# Minibinder design against a Pseudogymnoascus EthD domain protein

The target was an EthD domain-containing protein from an unclassified Pseudogymnoascus, possibly one domain of the full protein.

Target sequence: MPFIVLLFFSRKAGISPEDFKAHFEKNHIPLIQSLAGNAFPVKHTRMYITREADANGDYPAQVIMGKQEDFDYDAIAQMEFEDAAAFYSFIGSRKDKEILRALEEDDEKFSDPTKTKAVVLGEICVTMRGNQN

Starting 73-residue minibinder: GLSPEERDERFIEFIARMMEDMAEILEDEDGDPEELLEQLDRVLEFLEERAGENPRFRLYASLIQLFIRNVRR

In silico complex, binder last:
């Protein structure tokens, strides 16, 4: 029974969405993978809110429904584990102060950790478009 | 004793081992969780008392509470 965690990340003040994504993909994820080894989740998915510079140098989200302030994050990440035991092993793989410090220091280079949120997901339900052929 | 830095290091190692113990209980259907649950209750009390001092402690408390709820269900 898979164990799934959804995380919400906000970019660090003063960096662009492009730089936020670049650091997350090129630095942070490889660091987590290196430190966790076999405890790394089966799948780690990052989904980035579309944000482009406007005339004022801000990076508004392309909101279809709701308000800008409803989207006070730049990325949603989803971690999938085989089961809950695998998730707790992943947390336990952060064995000492040096590992924790390395992760926290890198996190602060591209994100605002005070805004990070995480929640356990229930079942993921998928409906596919029918295939007539 | 231990310096504040040394106590912090030992606590981090203790928490990591406890997370592994929690994982092992979830994998072992024949295991008896009661000793671990009693330990977790004491650790939870410690973490909640000090949660304002370190954001990490709130995270650890939340993870422990989730585990306890699922095991005692």
């Amino acid at each position: 029974m898979p164990f799934i965690v959804l995380l919400f990340f906000s970019r660090k003040a003063g960096i662009s969405p492009e730089d936020f994504k670049a650091h997350f993909e090129k630095n942070h994820i490889p660091l987590i993978q290196s430190l966790a080894g076999n405890a790394f989740p089966v799948k780690h998915t990052r989904m980035y809110i579309t944000r482009e510079a406007d005339a004022n140098g801000d990076y508004p989200a392309q909101v279809i429904m709701g308000k800008q302030e409803d989207f006070d994050y730049d990325a949603i990440a989803q971690m999938e584990f085989e089961d809950a035991a695998a998730f707790y092993s992943f947390i336990g793989s952060r064995k000492d102060k040096e590992i924790l410090r390395a992760l926290e220091e890198d996190d602060e280079k591209f994100s605002d950790p005070t805004k990070t949120k995480a929640v356990v997901l229930g079942e993921i339900c998928v409906t596919m478009r029918g295939n007539q052929n | 004793g231990l310096s504040p830095e040394e106590r912090d290091e030992r606590f981090i190692e203790f928490i990591a081992r406890m997370m592994e113990d929690m994982a092992e209980i979830l994998e072992d259907e024949d295991g008896d969780p009661e000793e671990l649950l009693e330990q977790l209750d004491r650790v939870l009390e410690f973490l909640e008392e000090r949660a304002g001092e370190n954001p990490r402690f709130r995270l650890y408390a939340s993870l422990i509470q989730l585990f306890i709820r699922n095991v005692r269900r």

The site was a largely helical stretch of the target, running from a nonpolar patch around Ala85, Tyr88 and Ile91 to a charged end with Lys95, Lys97 and Glu104. The binder met it with helices 1 and 3. Nothing was measured in the lab: all structures and outcomes were computed predictions. Each step mutated the baseline, the best binder so far.

## 1. Met19Gln + Glu27Arg

The Met19Gln + Glu27Arg variant seemed, by prediction, to bind far less strongly than the baseline. Met19 had covered target Tyr88, Ile91 and Gly92, whereas glutamine reached only Ile91. Arg27 added a hydrogen bond to target Ser89, which probably could not offset the lost nonpolar packing.

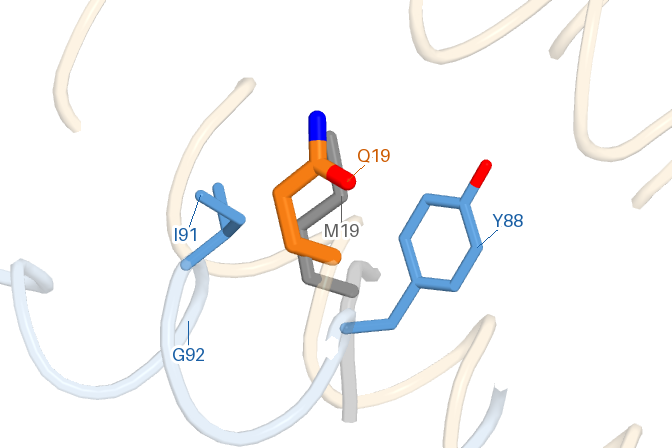
Met19Gln beside target Tyr88, Ile91 and Gly92, with the old side chain gray, the new one orange and target residues blue. The close-ups each come from a single predicted structure, whose polar contacts are dashed; a bond that most other predictions lack is treated as absent in the text.

## 2. Glu13Ala + Ala16Phe

The complex with the Glu13Ala + Ala16Phe variant was predicted to be less tight than the baseline's. Glu13 had only grazed the target. Phe16 added contacts with target Ile91, Arg94 and Leu100, while binder Asp8 and Ile12 lost their hold on target Lys97. The contacts alone did not explain the decline.

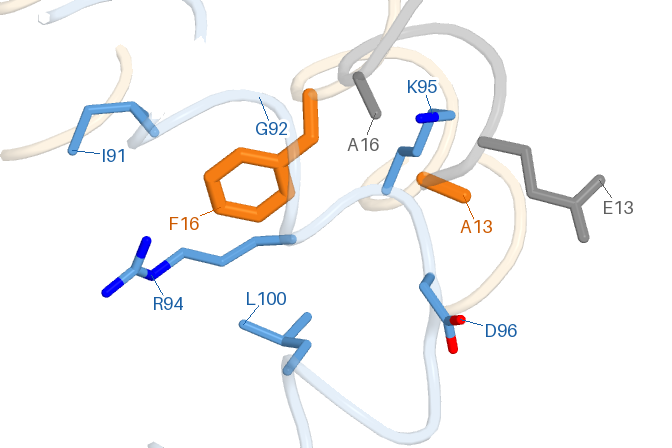
Ala16Phe and Glu13Ala near target Ile91, Arg94, Lys95 and Leu100.

## 3. Glu5Pro + Ile12Lys

When Glu5Pro + Ile12Lys was modeled, the complex was greatly destabilized, and no reliable pose emerged. Ile12 had rested on target Asp96, Lys97 and Leu100. A lysine there may have repelled Lys97, and proline may have disturbed helix 1.

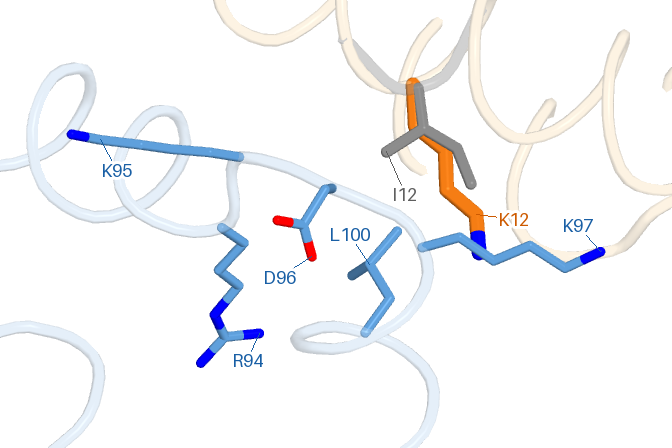
Ile12Lys laid onto the earlier design's pose, near target Asp96, Lys97 and Leu100.

## 4. Ala16Tyr + Gly31Ala

The Ala16Tyr + Gly31Ala variant appeared in the model to bind more strongly, and became the baseline. Ala16 had touched target Gly92 and Lys95, whereas tyrosine spanned Ile91, Arg94, Lys95 and Leu100. Binder Glu20 gained a salt bridge to target Lys95. Loop residue 31 made no lasting contact, so tyrosine was the likelier cause. The gains and losses elsewhere matched step 2, hinting that a hydroxyl-bearing ring suited these partly polar surroundings.

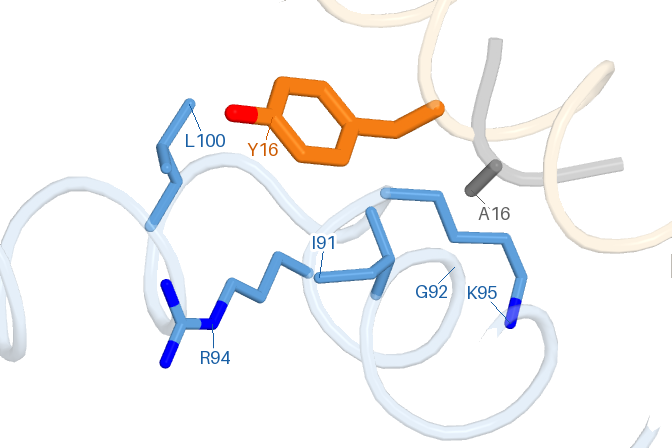
Ala16Tyr among target Ile91, Gly92, Arg94, Lys95 and Leu100.

## 5. Glu27Asp + Phe67Val

With Glu27Asp + Phe67Val, the predicted complex was far looser than the baseline's. The shorter Asp27 scarcely reached target Ala85. Val67 still touched target Tyr88, but the backbone hydrogen bonds from binder positions 63 and 67 to that tyrosine disappeared. The phenyl ring may have helped keep Tyr88 seated.

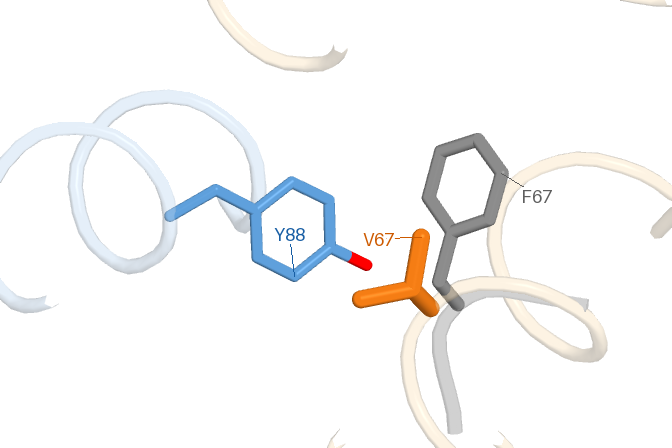
Phe67Val beside target Tyr88.

## 6. Arg17Leu + Glu20Asp + Leu26Val + Arg56Tyr

Modeling Arg17Leu + Glu20Asp + Leu26Val + Arg56Tyr severely destabilized the complex and left the binder's placement uncertain. Arg17 and Glu20 had engaged target Lys95, Leu26 had covered the nonpolar patch, and Arg56 had paired with target Glu104. Blame could not be assigned to any one mutation.

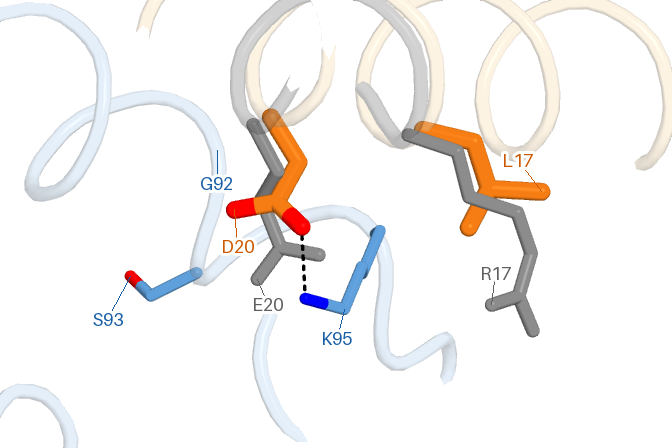
Glu20Asp and Arg17Leu near target Gly92, Ser93 and Lys95.

## 7. Glu13Leu + Glu20Ala + Ala23Gly + Arg56Lys

The Glu13Leu + Glu20Ala + Ala23Gly + Arg56Lys variant was predicted to bind more strongly, and all four mutations were carried forward. Glu13 had only brushed target Lys95, whereas leucine lay against Lys95, Lys97 and Leu100, plausibly using the lysines' hydrocarbon stems. Ala20 gave up the salt bridge to target Lys95, Gly23 kept only faint contact, and Lys56 preserved the pairing with target Glu104. Binder Glu9 also gained a salt bridge to target Arg101. No mutation's share was isolated.

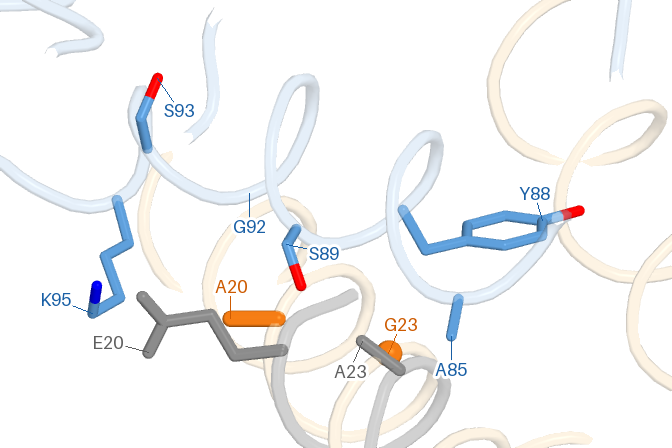
Glu20Ala and Ala23Gly facing target Ala85, Tyr88, Ser89, Gly92 and Lys95.

## 8. Tyr16Leu + Asp28Asn

The complex with the Tyr16Leu + Asp28Asn variant was computed to be less tight than the new baseline's. Leucine touched the same target residues as tyrosine, and loop residue 28 stayed off the interface. The contacts offered no explanation, though a flat ring may have fitted better.

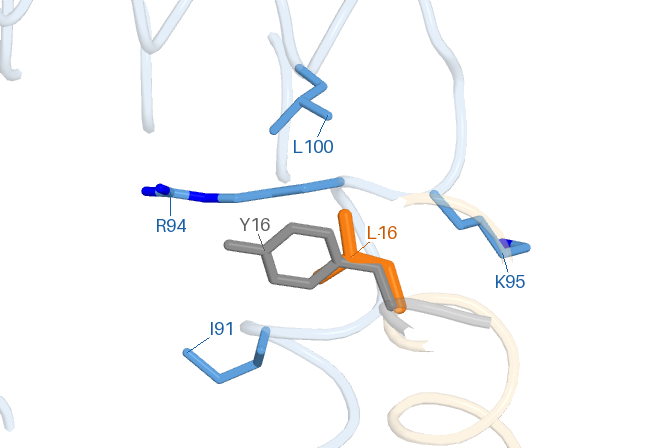
Tyr16Leu among target Ile91, Arg94, Lys95 and Leu100.

## 9. Met22Phe + Leu63Phe

When Met22Phe + Leu63Phe was modeled, the complex was destabilized. Residue 22 still met target Tyr88, and residue 63 kept its contacts while adding target Ile91. No lost contact accounted for the result, but two rigid rings might have crowded the patch.

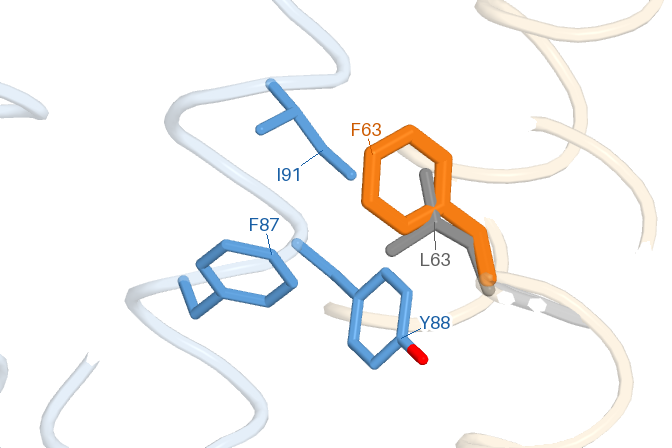
Leu63Phe beside target Phe87, Tyr88 and Ile91.

## 10. Ile12Pro + Leu26Phe + Glu27Leu + Leu63Val

The Ile12Pro + Leu26Phe + Glu27Leu + Leu63Val variant seemed in the prediction to bind far less strongly, with no dependable pose. Proline could have broken helix 1. Replacing Leu26 and Leu63 could also have spoiled the fit around target Phe87 and Tyr88.

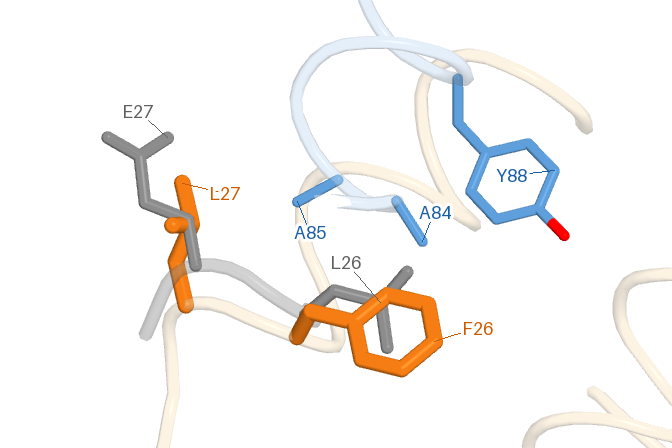
Leu26Phe and Glu27Leu near target Ala84, Ala85 and Tyr88.

## 11. Arg17Tyr + Met19Gly

With Arg17Tyr + Met19Gly, the complex was predicted to be much looser, and its geometry was unresolved. Arg17 had leaned on target Lys95, and Met19 on target Tyr88 and Ile91. As in step 1, removing methionine probably cost central packing, and glycine also tends to weaken helices.

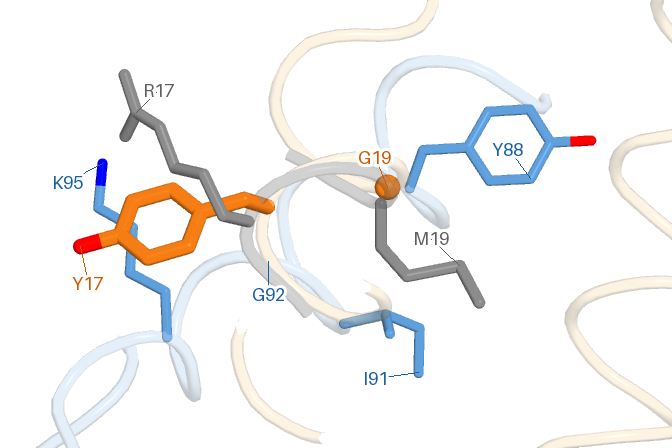
Met19Gly and Arg17Tyr near target Tyr88, Ile91, Gly92 and Lys95.

## 12. Leu13Met + Leu66Glu

Modeling Leu13Met + Leu66Glu strongly destabilized the complex. Met13 kept leucine's partners, while residue 66 traded target Phe3 for Val120. Placing a carboxylate against these nonpolar strand residues was the likelier cost.

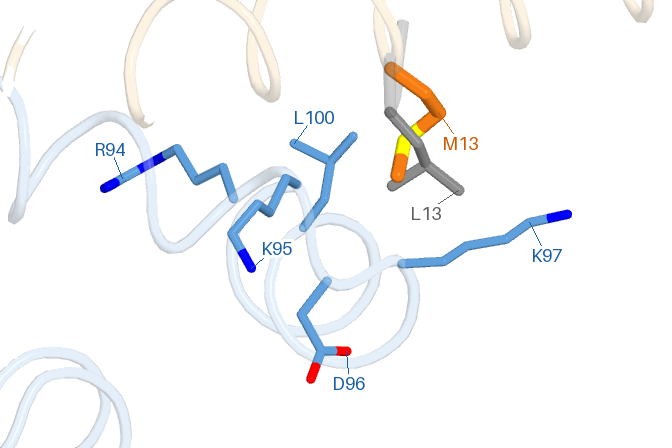
Leu13Met beside target Lys95, Lys97 and Leu100.

## 13. Tyr16Glu + Lys56Gln

The Tyr16Glu + Lys56Gln variant was predicted to bind far less strongly and could not be placed reliably. It lacked both the ring that had covered target Ile91 and Leu100 and the charge that had paired with target Glu104. Either loss may have mattered.

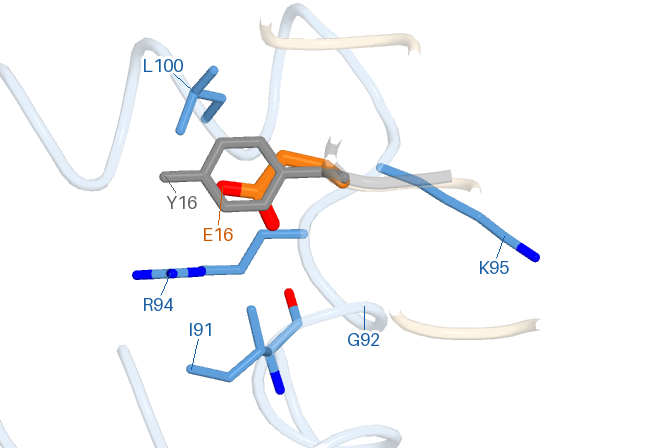
Tyr16Glu among target Ile91, Arg94, Lys95 and Leu100.

## 14. Leu59Met + Leu66Met

The complex with the Leu59Met + Leu66Met variant was predicted to be tighter, and this design became the baseline. Leu66 had touched only target Phe3, whereas methionine also reached Tyr88 and Val120. Residue 59 had no persistent target contact before or after, so the longer, flexible nonpolar chain at 66 was the more probable contributor.

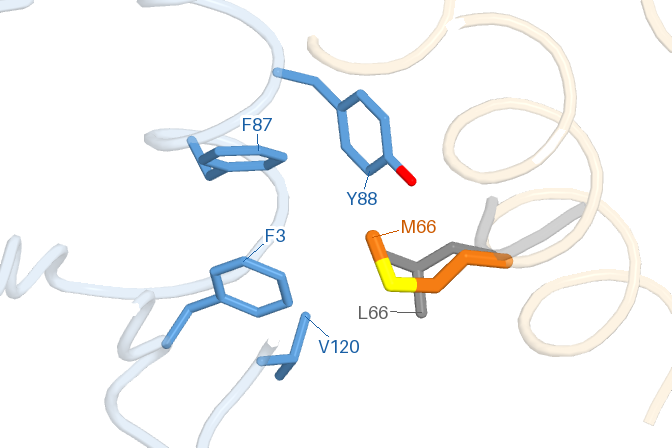
Leu66Met beside target Phe3, Phe87, Tyr88 and Val120.

## 15. Ile12Thr + Tyr16Gln + Met22Phe + Phe67Arg

When Ile12Thr + Tyr16Gln + Met22Phe + Phe67Arg was modeled, the complex was greatly destabilized. Contacts at 12 and 22 were unchanged, but Gln16 retained only target Leu100, and Arg67 lost the backbone hydrogen bond to target Tyr88. Removing both aromatic anchors probably loosened both ends of the interface.

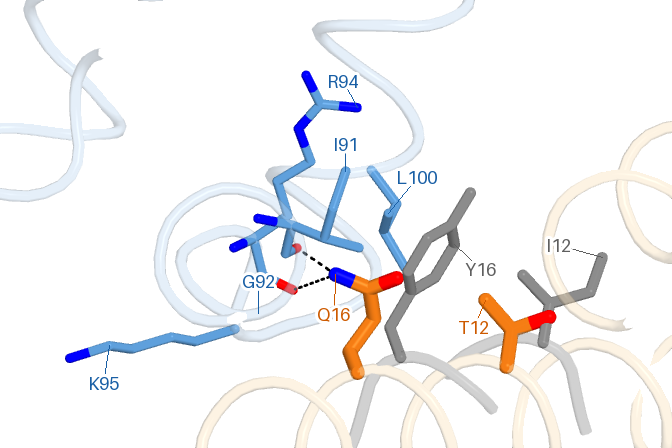
Tyr16Gln and Ile12Thr near target Ile91, Arg94, Lys95 and Leu100.

## 16. Leu13Met + Tyr16Phe + Ala20Arg + Glu27Asp

The Leu13Met + Tyr16Phe + Ala20Arg + Glu27Asp variant appeared in the model to bind far less strongly. Arg20 hydrogen-bonded to the backbone of target Gly92, but binder positions 13, 16, 17 and 20 all lost target Lys95, perhaps because the new arginine repelled it. Asp27 also sat near the like-charged target Asp83.

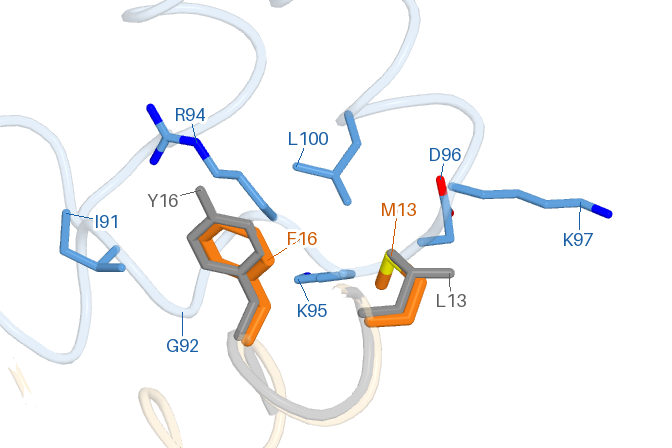
Leu13Met and Tyr16Phe near target Ile91, Arg94, Lys95, Lys97 and Leu100.

## Final design

The best design came from step 14 and carried Glu13Leu + Ala16Tyr + Glu20Ala + Ala23Gly + Gly31Ala + Arg56Lys + Leu59Met + Leu66Met. It was predicted to bind far better than the start, with a confidently modeled interface.

Final sequence: GLSPEERDERFILFIYRMMADMGEILEDEDADPEELLEQLDRVLEFLEERAGENPKFRMYASLIQMFIRNVRR

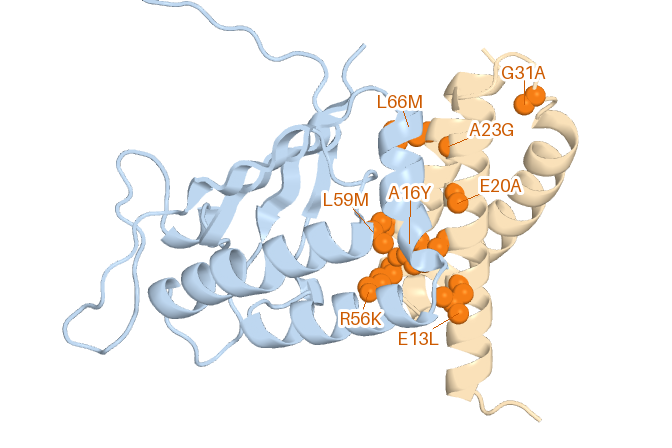
The final complex, with the target pale blue, the binder pale orange and side chains that differ from the start as orange spheres.

## What the target wanted from a binder

On binder helix 1, the predictions favored leucine at 13 and tyrosine at 16 against target Lys95 and Leu100, with a small alanine at 20. Around target Tyr88 they favored nonpolar binder residues: Met19, Met22, Leu26, Leu63 and Phe67, with Met66 extending to target Phe3 and Val120. At the edge, binder Glu9 and Lys56 complemented target Arg101 and Glu104.

The predictions disfavored variants that replaced Tyr16, Met19 or Phe67, put a negative charge at 66, removed the positive charge at 56, added rings at 22 and 63, or placed proline in helix 1. Because every step combined mutations, these preferences for individual positions remained inferences.